Reviewing changes to a nanobody against ribosomal protein S6

The target was 30S ribosomal protein S6 from land plants (Embryophyta).

Target sequence: MPLYDFVVMVKPAVDRRGLVELMKRLGERVYSRNGVVTNIKSFGRVNLAYGIRKRDGRFFEGQMMQMSIMVPPAFPQELNFLNKDERLLRWMLIKNRGNNWSKVGKET

Starting nanobody, numbered sequentially along the chain: EVKLVESGGGLVQPGGSLRLSCAASGSTFRIFLMGWYRQTPGKQRDLVADIIGEDDIRYGDSVKGRFTISRDNTKNTVYLQMNSLKPEDTAVYYCYGEGLLSGSYWGQGTQVTVSS

Predicted structure:
Amino acid sequence: MPLYDFVVMVKPAVDRRGLVELMKRLGERVYSRNGVVTNIKSFGRVNLAYGIRKRDGRFFEGQMMQMSIMVPPAFPQELNFLNKDERLLRWMLIKNRGNNWSKVGKET
Amino acid sequence: EVKLVESGGGLVQPGGSLRLSCAASGSTFRIFLMGWYRQTPGKQRDLVADIIGEDDIRYGDSVKGRFTISRDNTKNTVYLQMNSLKPEDTAVYYCYGEGLLSGSYWGQGTQVTVSS
Repeated sequence: MPLYDFVVMVKPAVDRRGLVELMKRLGERVYSRNGVVTNIKSFGRVNLAYGIRKRDGRFFEGQMMQMSIMVPPAFPQELNFLNKDERLLRWMLIKNRGNNWSKVGKET
Repeated sequence: EVKLVESGGGLVQPGGSLRLSCAASGSTFRIFLMGWYRQTPGKQRDLVADIIGEDDIRYGDSVKGRFTISRDNTKNTVYLQMNSLKPEDTAVYYCYGEGLLSGSYWGQGTQVTVSS
């Protein structure tokens, strides 16, 4: 079962409760698809060099979280719903193959 | 099931210090946030501090600079070092946890009393 690093960048105005709800929704999706979460890391608030354009403005800061997951190969196909989540600036799913990483999914 | 058990409360004089501990047991590998809330009679529970991982920390405004939260992920234990205690810090202190699956977890509470 492939190992991925699931990275999310959340809008800076989202409070801790909203961040927790988002992480719970992501975790629930992983487990409902017969996956497991092996690690969670928070990078806190991070600066963005060129900013990310969204409907409500351009963001030069975000809250970055990482969830290490083991999921079936079809799992990335189920992440399109994240493109509709107003709390997200960006997300990436990065396949971990030891020292080699490849990007699997991102905001479209 | 996750179970949270607090310890370290007690009676202390103003300006004194206490260290609270909260141990998590059960299916604890899914708890990503741990922290502390406090409650005085007739009031809602107020955030004291929480921590995600080992480094993403938040404090309530009234305790910032005086309290320090830390976490030992190898023991699933969170600590609250309380310095420069004031009478207004008197409350029941609850350990709090958030898991990835549904559910918030609360301890039974430990009394902290700051009085002369």

All structures and effects on binding described here were computed predictions, and none was measured.

Trial 1 combined E98R, G99V and S104F in CDR3. The binder's Glu98 had rested against target Val20 and formed a salt bridge with target Lys24, which Gly99 and Ser104 only grazed. The set was predicted to weaken binding greatly, and no reliable pose emerged. Placing a positive charge opposite Lys24 was a plausible cause, though the added bulk could also have mattered.

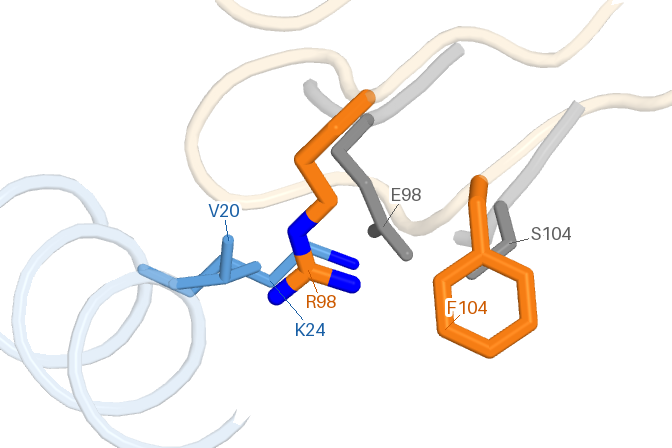
E98R and S104F overlaid on the earlier pose near target Val20 and Lys24, with old side chains gray, new ones orange and target residues blue. Only one of the repeated predictions is pictured each time, with dashes for its possible hydrogen bonds; the discussion ignores those that don't recur across predictions.

Trial 2 made E98D alone, shortening the acid that met target Val20 and Lys24. This was predicted to weaken binding. Asp98 kept the salt bridge and the Val20 contact but no longer lay against Lys24, while binder Arg30 left target Tyr31 and binder Phe32 reached target Met65. The shorter side chain may have shifted how the loops sat.

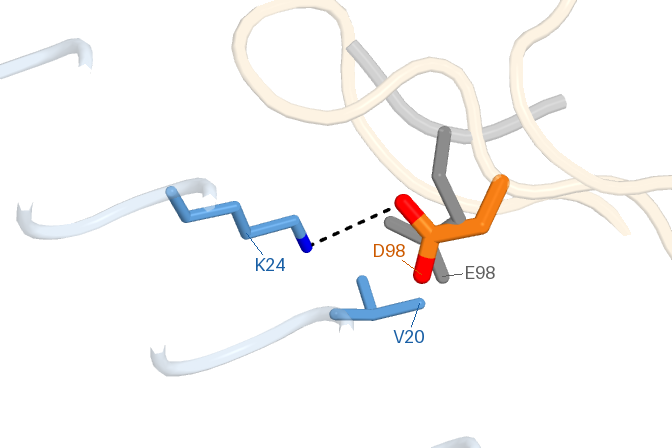
E98D beside target Val20 and Lys24.

Trial 3 tested R58S in CDR2, where Arg58 had leaned on the similarly charged target Arg16. Predicted binding was essentially unchanged. Ser58 hardly reached Arg16, so any relief from repulsion may have been offset by lost contact.

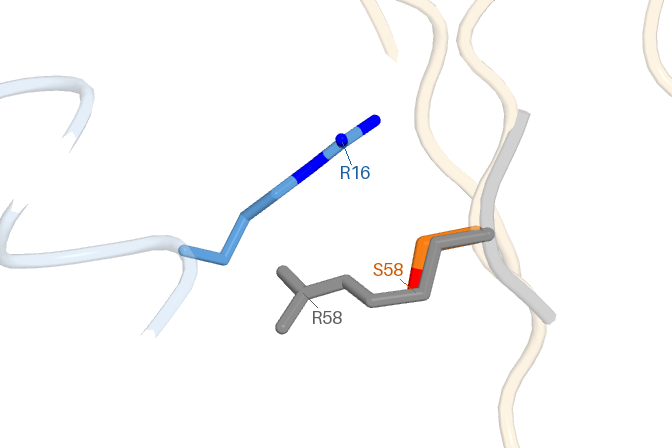
R58S beside target Arg16.

Trial 4 brought together F29V and F32V in CDR1 and I52L in CDR2. Phe29 had skimmed target Tyr31, Phe32 had covered target Val20, Met23 and Ile40, and Ile52 had met target Arg16 and Ser42. The combination was predicted to strengthen binding and became the running best. Val29 had no steady partner, Val32 kept Val20 and Met23, and Leu52 added target Leu19 and Met65. Nearby, binder Leu33 gained Val20 and binder Asp50 settled against Arg16, although binder Leu100 lost Met23. Smaller CDR1 side chains may have let CDR2 sit closer to the nonpolar surface, but no single change could be credited.

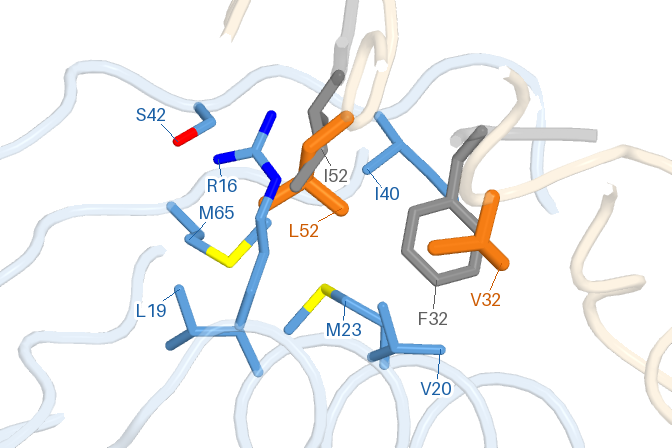
I52L and F32V among target Arg16, Leu19, Val20, Met23, Ile40, Ser42 and Met65.

Trial 5 made R30N at a CDR1 residue that now lay along target Val37 and Thr38. The prediction for binding hardly moved. Asn30 hydrogen-bonded to the Val37 backbone instead, apparently an even exchange.

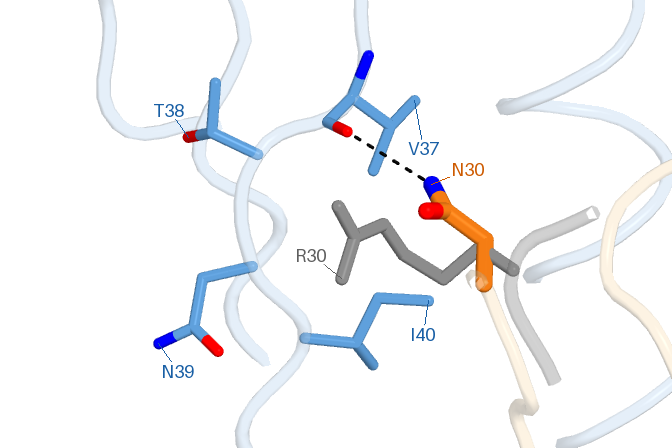
R30N beside target Val37, Thr38, Asn39 and Ile40.

Trial 6 tried R58K, keeping a positive charge where Arg58 touched target Arg16. Binding was predicted to stay about the same. Lys58 still touched Arg16, and the close approach of like charges was no longer seen, to no evident benefit.

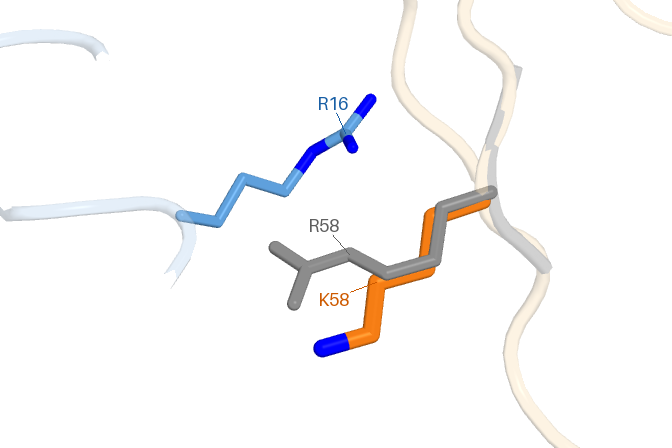
R58K beside target Arg16.

Trial 7 joined D50I, E54Y and R58K in CDR2. Asp50 had formed a salt bridge with target Arg16, which Arg58 also touched, and Glu54 had contacted target Asn39 and shared a backbone hydrogen bond with target Ile40. A large weakening of binding was predicted, with no dependable placement of the nanobody. Since R58K alone had been neutral, suspicion fell on the lost acid at 50, the bulky ring at 54, or both.

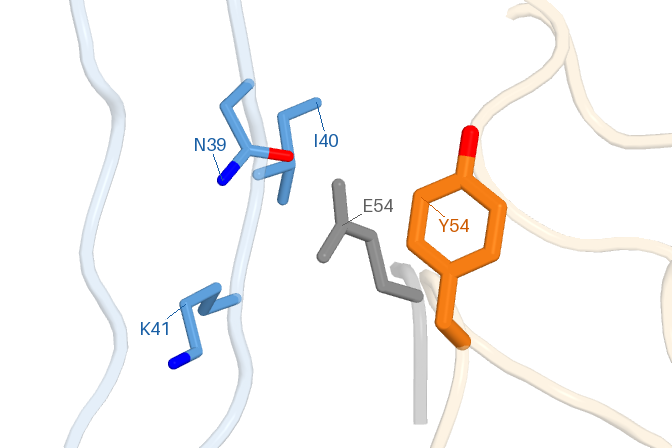
E54Y overlaid on the earlier pose near target Asn39, Ile40 and Lys41.

Trial 8 made L52D, replacing a side chain nestled among target Arg16, Leu19, Ser42 and Met65. This was predicted to weaken binding severely and left the pose unresolved. Despite the nearby arginine, burying a charge against Leu19 and Met65 probably cost too much.

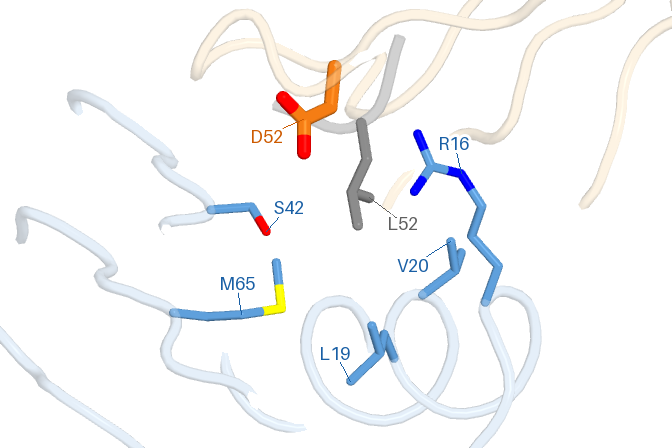
L52D overlaid on the earlier pose near target Arg16, Leu19, Val20, Ser42 and Met65.

Trial 9 introduced D55N at a CDR2 residue that only brushed target Ser42. It had no appreciable predicted effect on binding. Asn55 touched target Lys41 and hydrogen-bonded to the Ser42 backbone, while binder Leu52 lost Ser42 and target Arg16. The gains and losses may have cancelled, and the charge at 55 seemed dispensable.

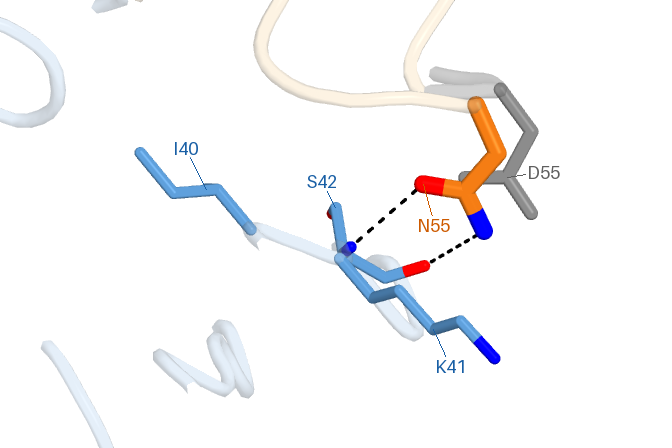
D55N beside target Ile40, Lys41 and Ser42.

Trial 10 restored the starting residue with L52I, where leucine had contacted target Arg16, Leu19, Ser42 and Met65. Predicted binding held level. Ile52 retained only Arg16 and Ser42, binder Glu54 lost its backbone bond to target Ile40, and binder Leu100 gained target Met67. Either aliphatic residue seemed to serve, so leucine alone was unlikely to explain trial 4.

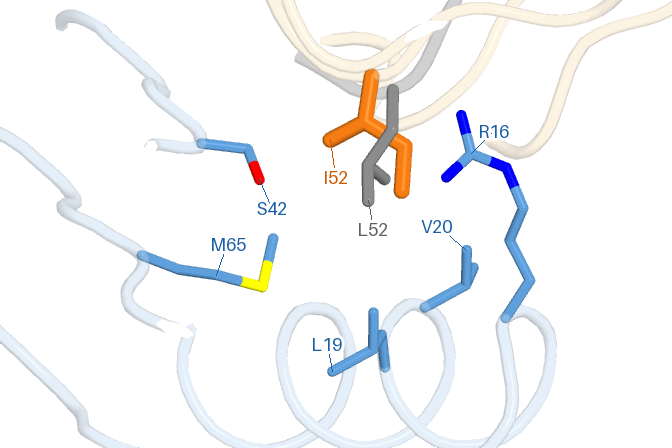
L52I among target Arg16, Leu19, Val20, Ser42 and Met65.

Trial 11 made D56E in CDR2. Asp56 had held target Arg16 through a salt bridge and a backbone hydrogen bond, and had also hydrogen-bonded to target Ser42. Binding was predicted to remain much as before. Glu56 preserved these interactions, suggesting room for an acid of either length.

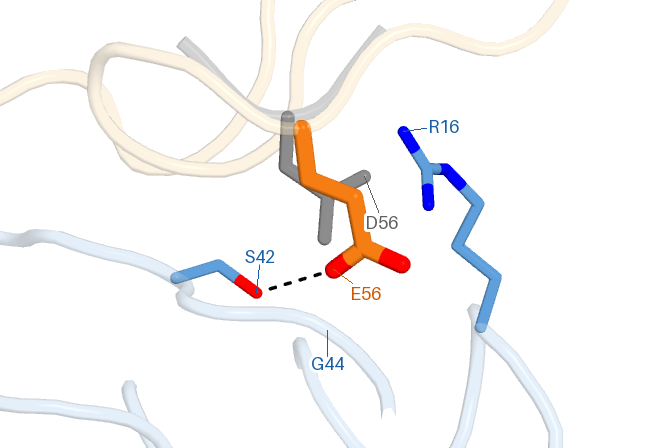
D56E beside target Arg16, Ser42 and Gly44.

Trial 12 tested G99P, at a CDR3 glycine on the fringe of target Lys24. The change was predicted to strengthen binding and was carried forward into the running best. Pro99 itself still scarcely met the target. Elsewhere, binder Val29 and Arg30 engaged target Tyr31, the latter through a backbone hydrogen bond, and binder Val32 moved from target Val20 to Ile40, while binder Leu33 and Asp50 lay less closely against target Arg16. Proline restricts the backbone, so it may have held CDR3 in a shape that seated the neighboring loops better.

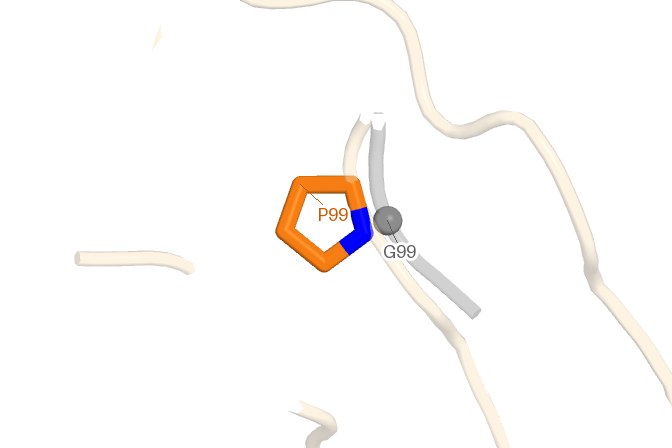
G99P, with no target residue close enough to be drawn.

Trial 13 made L101R, where the CDR3 leucine had lain against target Glu28 and Tyr31. Little difference in binding was predicted. Arg101 gave up those contacts and formed no salt bridge with Glu28, but backbone hydrogen bonds from it to target Lys24 and from binder Ser102 to Glu28 may have compensated.

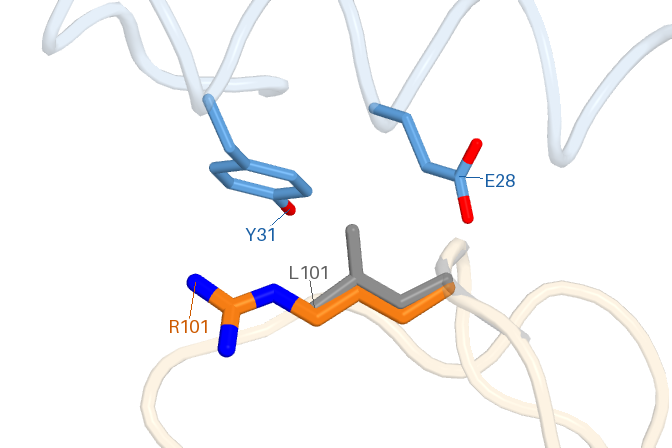
L101R beside target Glu28 and Tyr31.

Trial 14 tried E54Q. Glu54 had hydrogen-bonded to target Asn39 and paired its backbone with that of target Ile40. This left predicted binding about where it was. Gln54 lost Asn39 but kept the backbone bond, and new hydrogen bonds appeared in the other loops, so the acid here seemed optional.

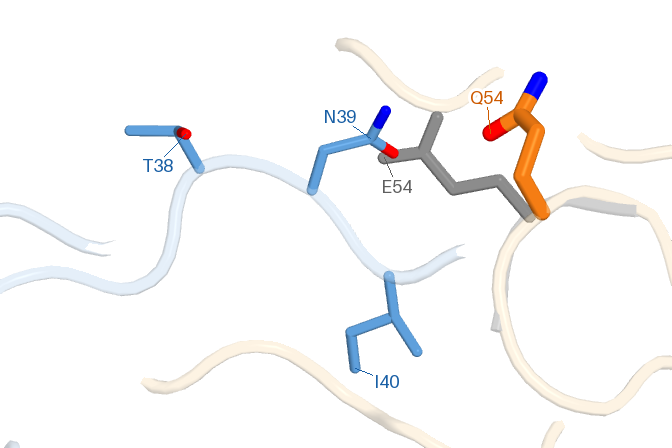
E54Q beside target Thr38, Asn39 and Ile40.

Trial 15 made R58N, again replacing the arginine alongside target Arg16. It was predicted neither to strengthen nor to weaken binding. Asn58 still touched Arg16, and together with the serine and lysine variants it suggested a tolerant position.

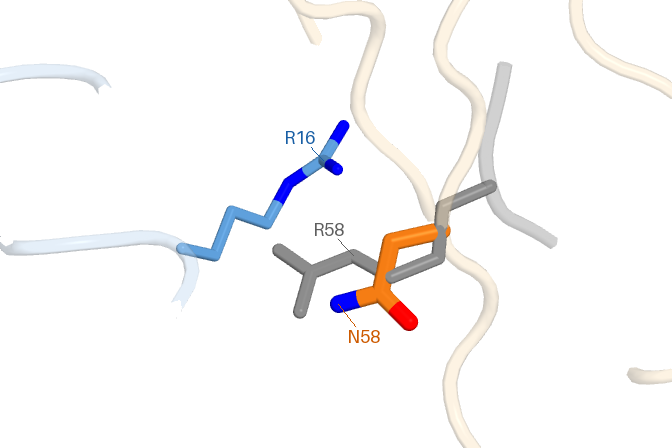
R58N beside target Arg16.

Trial 16 introduced S102G at a CDR3 serine in marginal contact with target Lys24. The predicted effect on binding was negligible. Gly102 formed a backbone hydrogen bond to Lys24 as binder Gly103 lost its own, apparently passing the same job along the loop.

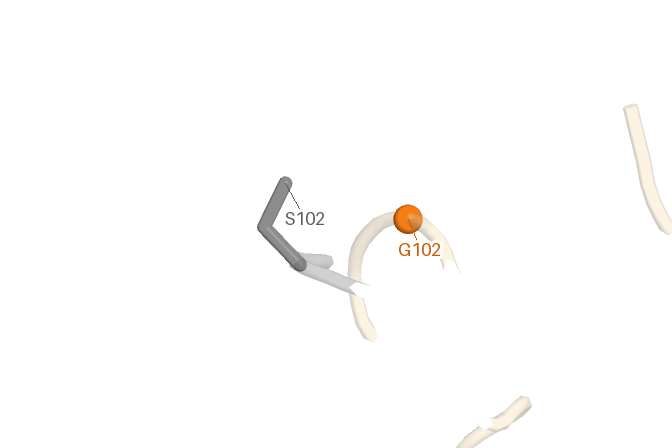
S102G, with no target residue close enough to be drawn.

Trial 17 combined D50N, D56S and L100F. Both aspartates had formed salt bridges with target Arg16, and Leu100 had sat among target Met23, Tyr31, Val37, Ile40 and Met67. The trio was predicted to weaken binding sharply, and no trustworthy complex was obtained. Stripping Arg16 of its acidic partners or crowding the leucine's pocket could each have been responsible.

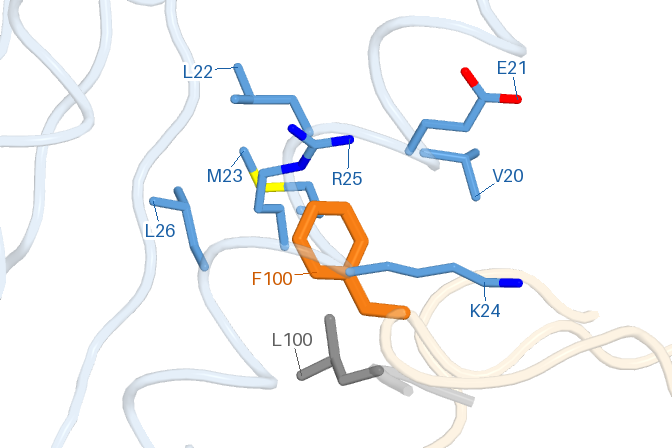
L100F overlaid on the earlier pose near target residues Val20 through Leu26.

Trial 18 grouped V32A, L33T and L52F. Val32 had contacted target Met23 and Ile40, Leu33 had lightly touched target Arg16 and Val20, and Leu52 had met Arg16 and target Leu19 and Met65. Binding was predicted to weaken greatly. Ala32 and Thr33 made only faint contact, whereas Phe52 kept the leucine's partners and added Val20 and Met23. The ring's wider reach may have failed to replace the nonpolar contact lost in CDR1, or may itself have displaced that loop.

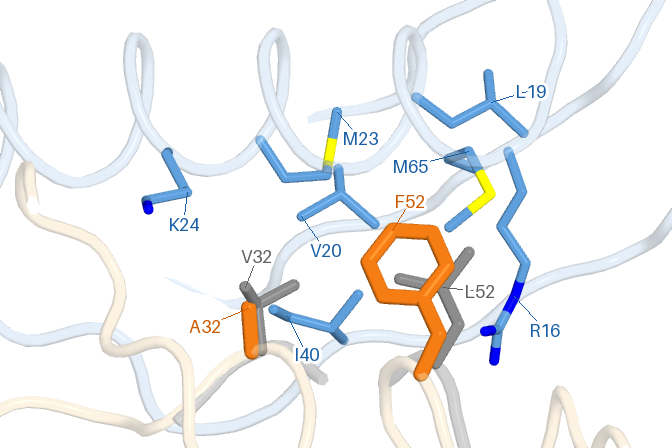
L52F and V32A among target Arg16, Leu19, Val20, Met23, Lys24, Ile40 and Met65.

Trial 19 revisited E98D, with Glu98 now forming salt bridges to both target Arg17 and Lys24. This time binding was predicted to stay about the same. Asp98 kept the Lys24 bridge, lost Arg17 and touched target Val20, as did binder Val32. The contrast with trial 2 suggested that the cost of a shorter acid depended on the surrounding loops, though the contacts did not show why.

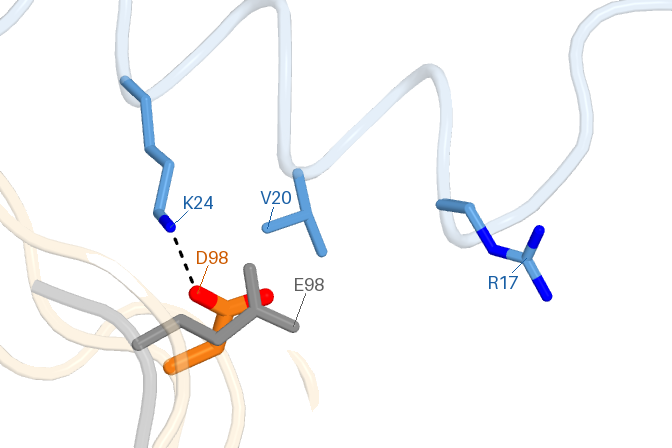
E98D beside target Arg17, Val20 and Lys24.

The overall best was the design from trial 12, carrying F29V, F32V, I52L and G99P. It was predicted to bind more strongly than the starting nanobody, with moderate confidence in the modelled interface.

Final sequence: EVKLVESGGGLVQPGGSLRLSCAASGSTVRIVLMGWYRQTPGKQRDLVADILGEDDIRYGDSVKGRFTISRDNTKNTVYLQMNSLKPEDTAVYYCYGEPLLSGSYWGQGTQVTVSS

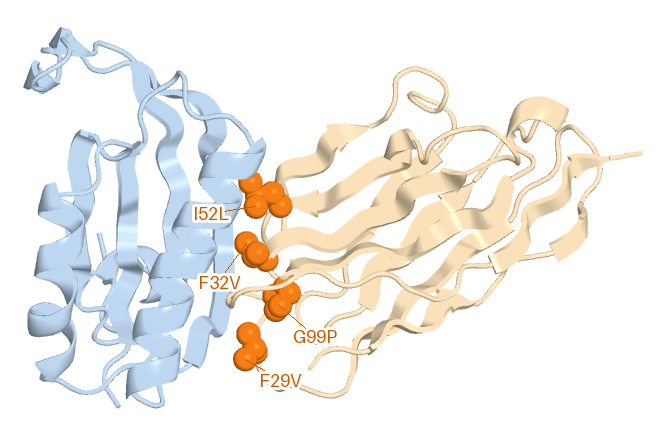
The whole final complex, with the target pale blue, the binder pale orange and side chains that differ from the start as orange spheres.

Taken together, the predictions favored a nonpolar center with acids on either side. Binder Val32, Leu52 and Leu100 covered the target surface formed by Leu19, Met23, Val37, Ile40, Met65 and Met67, with leucine or isoleucine suiting position 52. Binder Asp50 and an aspartate or glutamate at 56 paired with target Arg16, and an acid at 98 paired with target Lys24, glutamate being the safer choice. Proline was favored at binder position 99, probably for loop shape, as were the valines at 29 and 32 within their combination. Binder positions 30, 54, 55, 58, 101 and 102 tolerated the single changes tried but gained nothing from them.

The clearest thing to avoid was an acid at binder position 52. The predictions also disfavored combinations that removed the acids facing target Arg16, reversed the charge facing target Lys24, put aromatic rings at binder positions 52, 54, 100 or 104, or trimmed binder positions 32 and 33 further, although none of those changes was tested alone.